# Minibinder mutations against a ComFB family protein

The target is a late competence development ComFB family protein from Oxynema, possibly a single domain of it.

Target sequence: MMNTRIINLTEPFVAEEIEKILETYPFHPYQQVFAHPELRQKLMAHVLSRIPNQYAVVKTPESCHIAMEKIHASIALQLDVKAAIHQGIRQLFELNADWAVGHIPSPDEPSYAASSWFG

Starting minibinder: SRKENYEMLKEELEKFEKDPTLPLYYYAFDVLEVLAKVDKDLAKLYKEFKKSDKADKKNAKKIIKKVEKLIKQ

Every structure and binding outcome described here is computed rather than measured.

## 1. K57P

Binder K57, in helix 4, has no lasting contact with the target. In mutant K57P, predicted binding is greatly diminished, and the starting design remains the template. P57 makes no lasting contact either. Proline lacks a backbone amide hydrogen, so it may disrupt the helix and harm the interface indirectly.

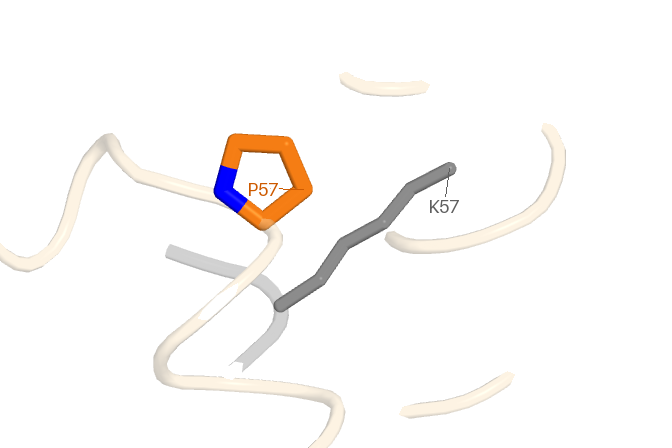
K57P has no target residue near enough to draw; close-ups show old side chains in gray, new ones in orange and target residues in blue. Here and below, any dashes link polar atoms that lie close in one sampled model; the text goes by what most predictions agree on, which may be fewer bonds.

## 2. Y26L/D30L/V31I

In binder helix 2, Y26 rests against target Y25 and V31 against target L79, while D30 contacts target K82 and hydrogen-bonds to target H86. The predictions flag Y26L/D30L/V31I as a possible large affinity loss, and it is dropped. The candidate has no reliable binding mode. Leucine cannot supply the hydrogen bond of D30, but any of the three mutations could be responsible.

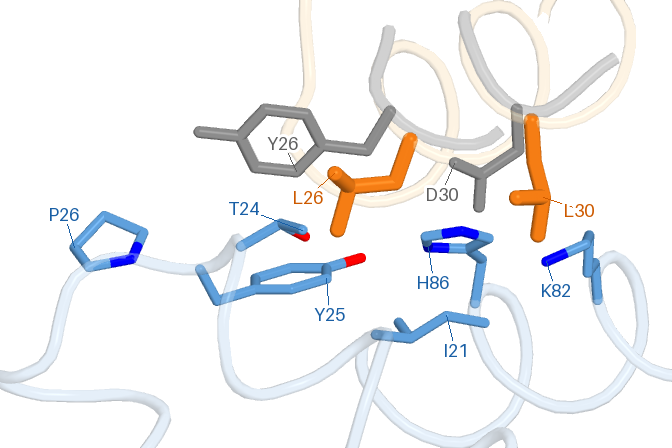
Y26L and D30L, overlaid on the template's pose, near target T24, Y25, K82 and H86.

## 3. L22P/Y26H/Y27N

Binder L22 touches target P26, binder Y26 touches target Y25, and binder Y27 spans target K82, A83 and H86. Modelling places L22P/Y26H/Y27N far below the template, which stands. The complex is too uncertain to assign contacts. Reshaping three contacting side chains may cost too much packing at the start of helix 2.

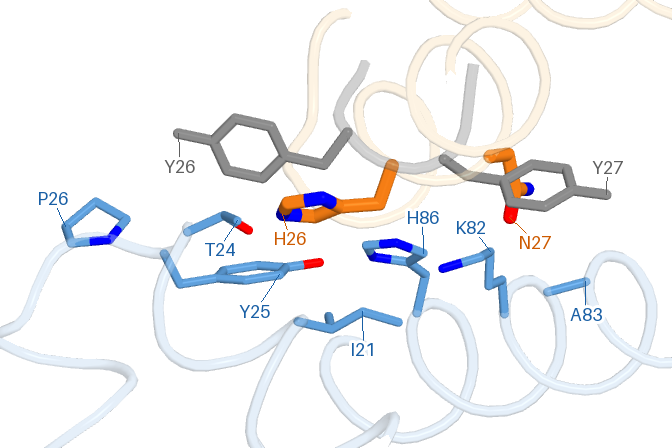
Y26H and Y27N, overlaid on the template's pose, near target Y25, K82, A83 and H86.

## 4. P23L

Binder P23, early in helix 2, nestles against target Y25, H86 and R90. For the P23L variant, predicted affinity falls sharply, and proline is kept. No dependable placement emerges. The compact, rigid proline ring probably both fits this spot and sets the start of the helix, roles that leucine would fill poorly.

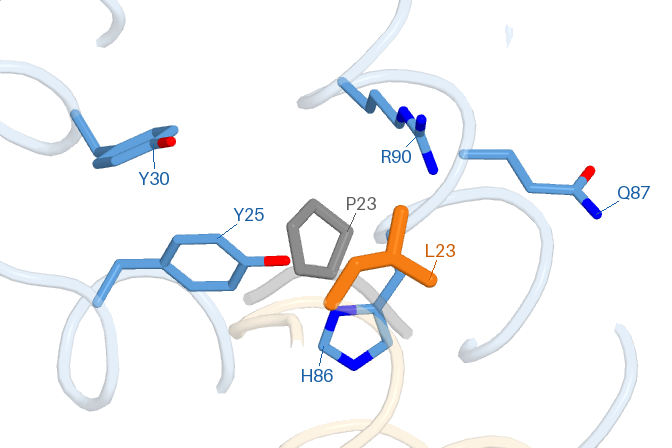
P23L among target Y25, Y30, H86 and R90.

## 5. V31I

Binder V31 makes a hydrophobic contact with target L79. The computed verdict on V31I is reduced binding, so valine stays. I31 still meets L79. Binder D30 gains a salt bridge to target K82, and binder V34 and K37 engage target Q78, but binder M8 in helix 1 loses L79. The extra carbon may disturb the fit around that leucine by more than the new contacts repay.

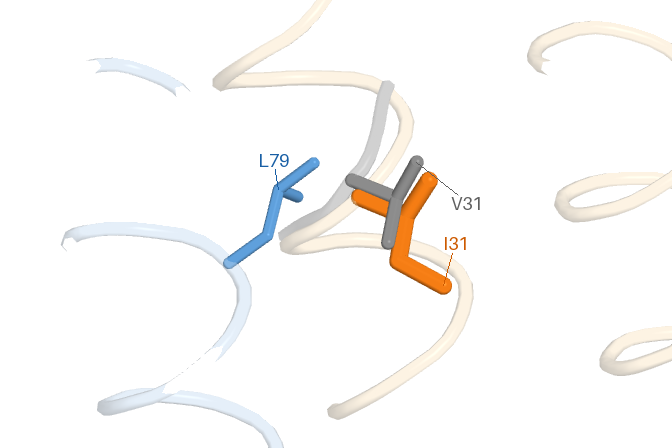
V31I beside target L79.

## 6. D30F

Binder D30 lies against target K82 and hydrogen-bonds to target H86. In mutant D30F, expected binding is severely diminished, and the mutation is discarded. The binder no longer docks convincingly. Phenylalanine puts a bulky nonpolar ring in place of a short hydrogen-bonding group, which suggests that size, polarity or both matter here.

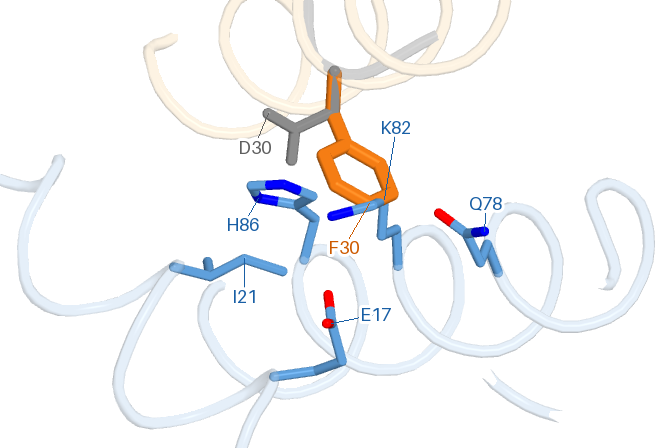
D30F, overlaid on the template's pose, near target I21, K82 and H86.

## 7. Y26F

Binder Y26 leans on target Y25. The predictions flag Y26F as probably neutral for affinity, and the template keeps tyrosine. F26 holds the contact with Y25 and also reaches target T24. The six-membered ring appears to do the work, with little net contribution from the hydroxyl.

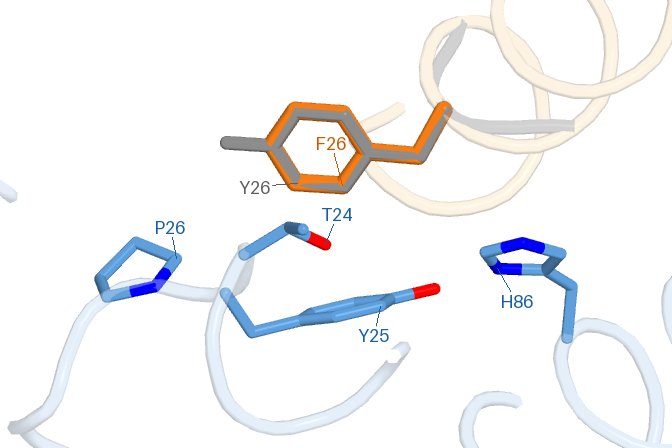
Y26F near target T24 and Y25, with the old binder overlaid on the new pose.

## 8. P23G/Y26R/D30G

Binder P23 and Y26 share target Y25, with P23 also touching target H86 and R90; binder D30 engages target K82 and H86. Modelling puts P23G/Y26R/D30G far beneath the template, and it goes no further. Its position on the target is unresolved. Two glycines remove side-chain contacts and may loosen helix 2, although the arginine could also contribute.

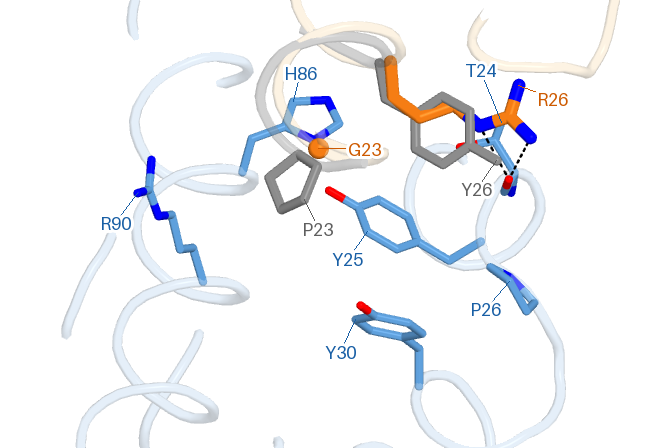
Y26R and P23G near target Y25, H86 and R90.

## 9. Y27D/V31A/L35V

Binder Y27 covers target K82, A83 and H86, binder V31 meets target L79, and binder L35, further along helix 2, has no persistent target contact. For Y27D/V31A/L35V, computed affinity falls steeply, leaving the template unchanged. No credible complex results. All three side chains shrink, and their combined loss of nonpolar surface may weaken the interface or the fold.

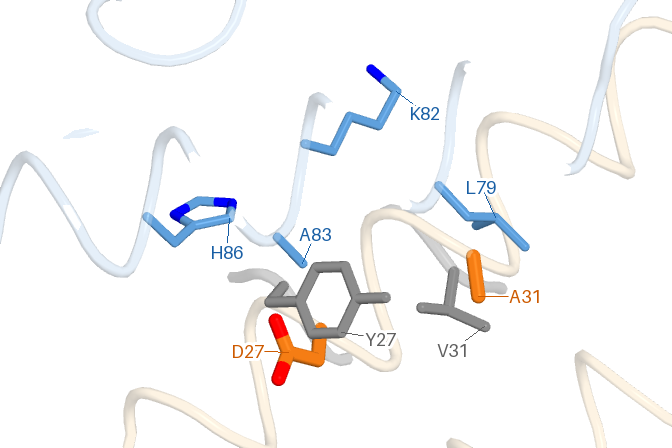
Y27D and V31A near target L79, K82, A83 and H86.

## 10. K37Q

Binder K37, late in helix 2, only grazes target Q78. The predicted verdict on K37Q is improved binding, and this candidate becomes the template. Q37 hydrogen-bonds to Q78 and lies against target I75, while binder V34 gains a contact with Q78. A neutral amide can both donate and accept hydrogen bonds, and it plausibly settles beside an isoleucine more easily than a charged lysine does.

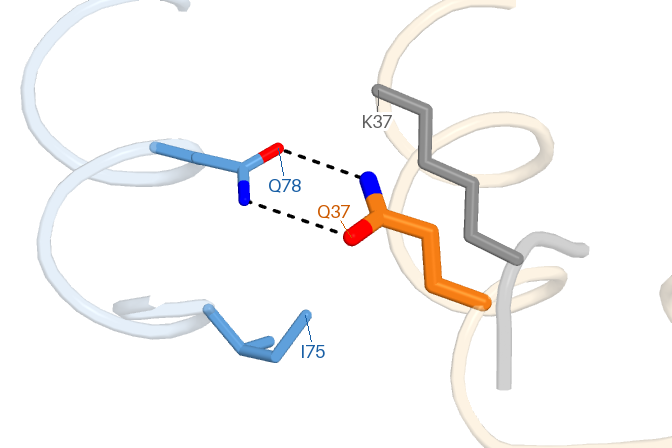
K37Q beside target I75 and Q78.

## 11. D30N/E33Y/V38A

Along binder helix 2, D30 engages target K82 and H86, E33 brushes target K82, and V38 rests on target I75. In mutant D30N/E33Y/V38A, modelled binding is strongly diminished, and the K37Q template stands. N30 retains both contacts, including the hydrogen bond, but neither Y33 nor A38 holds on to the target. The binder shifts, and its V31, V34 and Q37 lose target L79, Q78 and I75, respectively. The hydrogen bond to H86 seems insufficient without this packing, though no single mutation can be blamed.

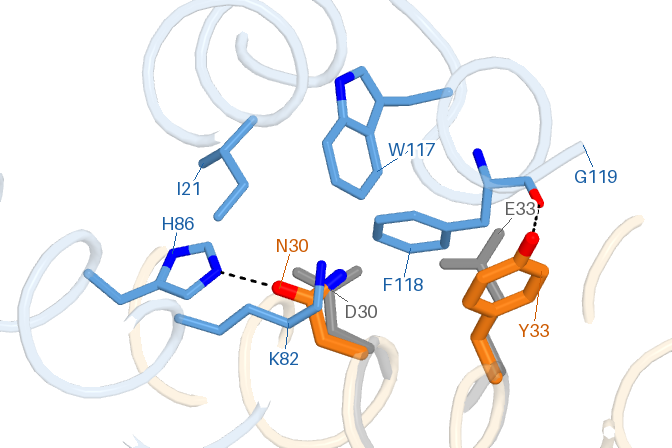
D30N and E33Y near target K82, H86 and F118, with the old binder overlaid on the new pose.

## 12. D19A/P23A/D30E

Binder D19, in the loop before helix 2, skims target R90. Binder P23 contacts target Y25 and R90, and binder D30 contacts target K82 and H86. The predictions flag D19A/P23A/D30E as a possible major affinity loss, so it is set aside. The docking is unreliable. Loss of the proline may suffice, as with P23L, while the longer glutamate could misplace the hydrogen bond to H86.

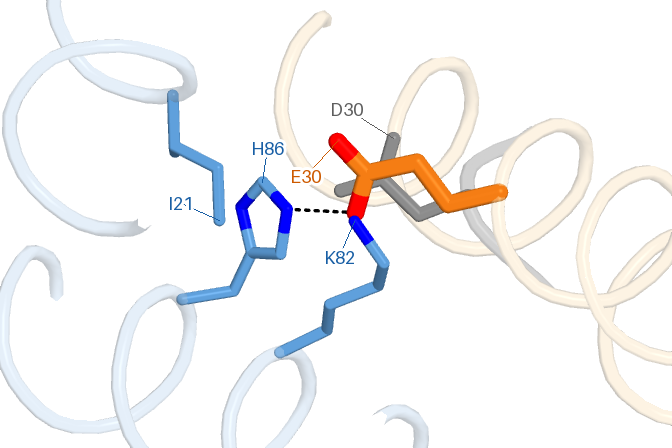
D30E near target I21, K82 and H86.

## 13. Y26H

In the current template, binder Y26 touches target Y25 and hydrogen-bonds to the backbone of target T24. Modelling places Y26H below the template, and tyrosine is retained. H26 keeps the hydrogen bond but lies against T24 instead of Y25. Binder P23 gains a backbone hydrogen bond to target Y25 and binder L24 reaches target H86, while binder L22 loses target P26. Taken with Y26F, this suggests that ring packing with Y25 matters more than hydrogen bonding to T24.

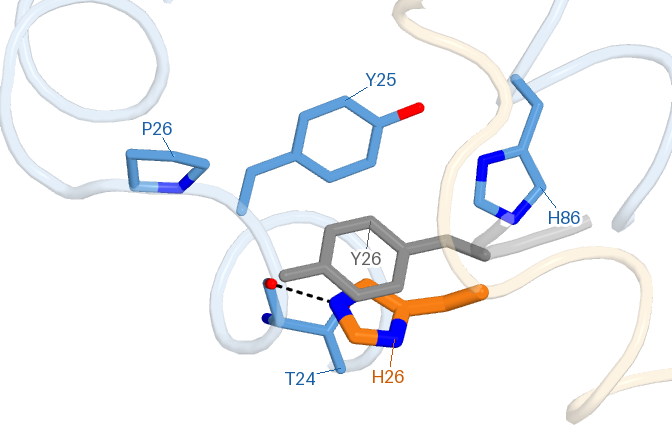
Y26H near target T24, Y25, P26 and H86.

## 14. D30W/V31L/L35V

Binder D30 faces target K82 and H86, binder V31 sits on target L79, and binder L35 has only marginal contact with L79. For D30W/V31L/L35V, expected affinity falls far below that of the template, which is kept. No trustworthy pose is found. Tryptophan may repeat the problem of D30F, but the other two mutations are not separated from it.

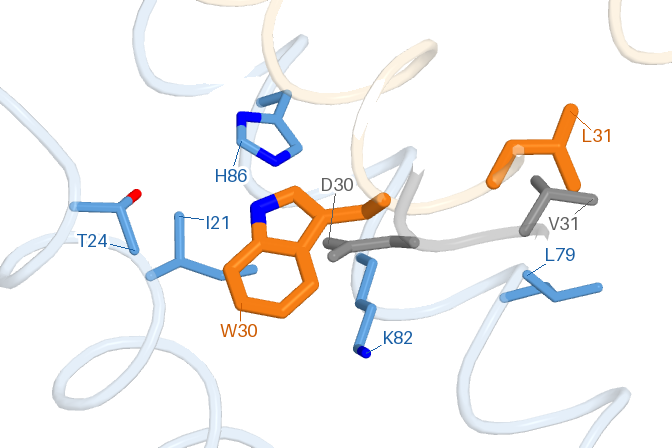
D30W and V31L near target L79, K82 and H86.

## 15. D19I/P23V/V31E

Binder D19 lightly touches target R90, binder P23 meets target Y25 and R90, and binder V31 contacts target L79. The computed verdict on D19I/P23V/V31E is greatly reduced binding, and none of the mutations is adopted. The interface cannot be defined. Removing the proline and placing a charge against nonpolar L79 are both plausible causes.

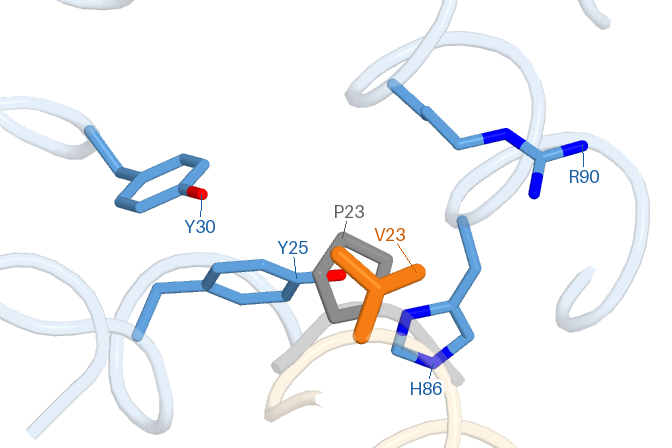
P23V among target Y25, Y30, H86 and R90.

## 16. E33Q

Binder E33 makes only glancing contact with target K82. In mutant E33Q, predicted binding is essentially preserved, and the template keeps glutamate. Q33 forms no lasting target contact. The negative charge appears to contribute little despite the nearby lysine.

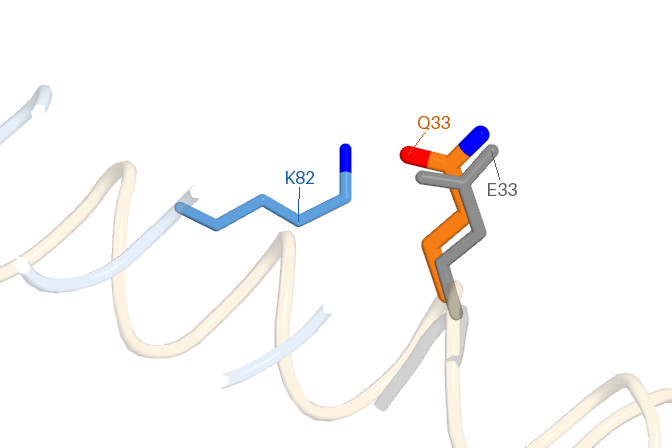
E33Q near target K82.

## 17. F29M

Binder F29 lies in helix 2 but has no stable contact with the target. The predictions flag F29M as a possible affinity gain, and it joins K37Q in the template. M29 has no stable target contact either, so the contacts do not explain the result. A flexible methionine might let the helix settle differently within the binder.

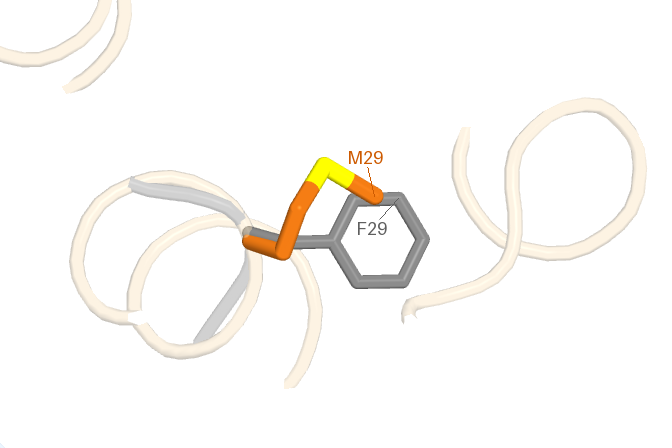
F29M, with no target residue near enough to draw.

## 18. Y27S/D30S/D53N

Binder Y27 spans target K82, A83 and H86, and binder D30 contacts K82 and hydrogen-bonds to H86. Binder D53, in a loop, makes no regular target contact. Modelling places Y27S/D30S/D53N above the template, and all three mutations are carried forward.

S27 touches only H86, S30 preserves both interactions of the aspartate, and N53 just reaches target T24. Binder P23 gains target Y30, binder L24 gains target R90, and the backbone of binder Y26 hydrogen-bonds to target H86. The small serines may let the start of helix 2 sit closer to the target, although the credit belongs to the set as a whole.

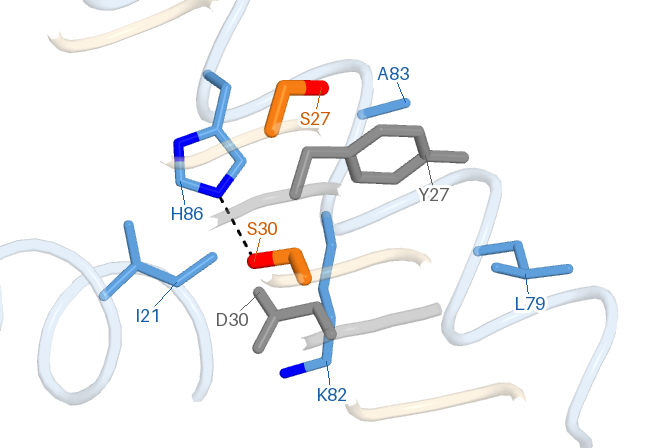
Y27S and D30S near target K82, A83 and H86.

## 19. D19E

Binder D19 now forms a salt bridge with target R90. For the D19E variant, predicted affinity stays about level, and aspartate is retained. E19 makes the same salt bridge, so the loop and the arginine can apparently accommodate either length of acid.

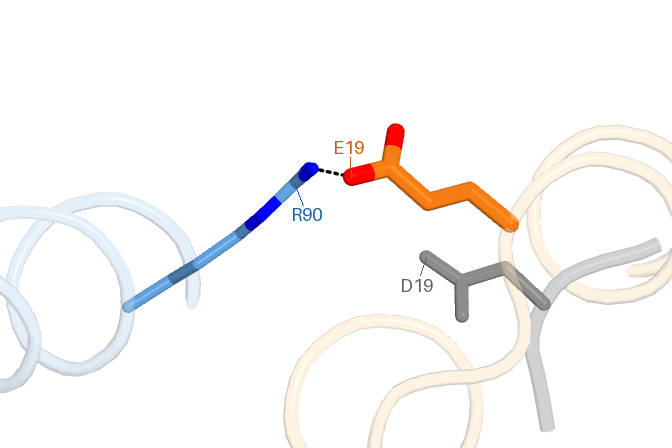
D19E beside target R90.

## What the predictions favor

The best design is candidate 18, which carries Y27S/F29M/D30S/K37Q/D53N. Its predicted binding is far better than that of the starting design, and its interface is modelled with confidence.

Final minibinder: SRKENYEMLKEELEKFEKDPTLPLYYSAMSVLEVLAQVDKDLAKLYKEFKKSNKADKKNAKKIIKKVEKLIKQ

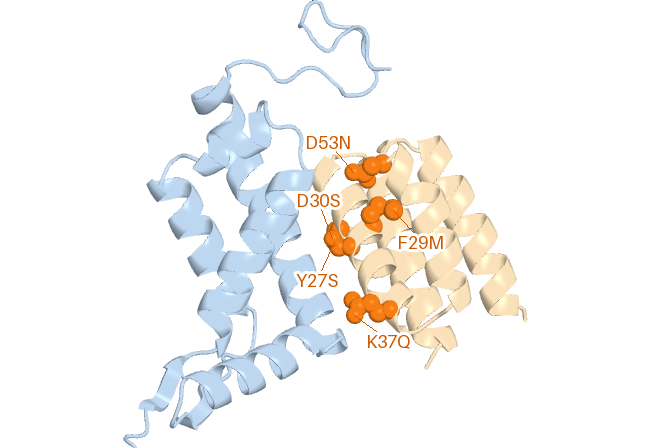
The final complex, with the target in pale blue, the binder in pale orange and the mutated side chains as orange spheres.

Binder helix 2 carries most of the interface. At its start, the predictions favor proline at binder position 23, against target Y25, Y30 and R90, and tyrosine or phenylalanine at 26, against target Y25. Binder L22 adds packing with target P26 and Y30, and binder L24 with target R90, which also pairs with either acidic residue at binder position 19.

In the middle, the predictions favor a short polar side chain at binder position 30 that hydrogen-bonds to target H86. Serines at 27 and 30 do best, though they are tested only together and with N53. Neither an aromatic ring at 27 nor a negative charge at 30 is required.

Further along, target I75 and L79 are met by the compact nonpolar binder residues V31, V34 and V38, supported by M8. The predictions favor glutamine over lysine at binder position 37, where it hydrogen-bonds to target Q78, and methionine over phenylalanine at 29, for reasons that remain unclear.

The predictions argue against replacing binder P23, placing a bulky nonpolar group at 30, using histidine at 26, enlarging V31 to isoleucine, or introducing proline at 57 in helix 4.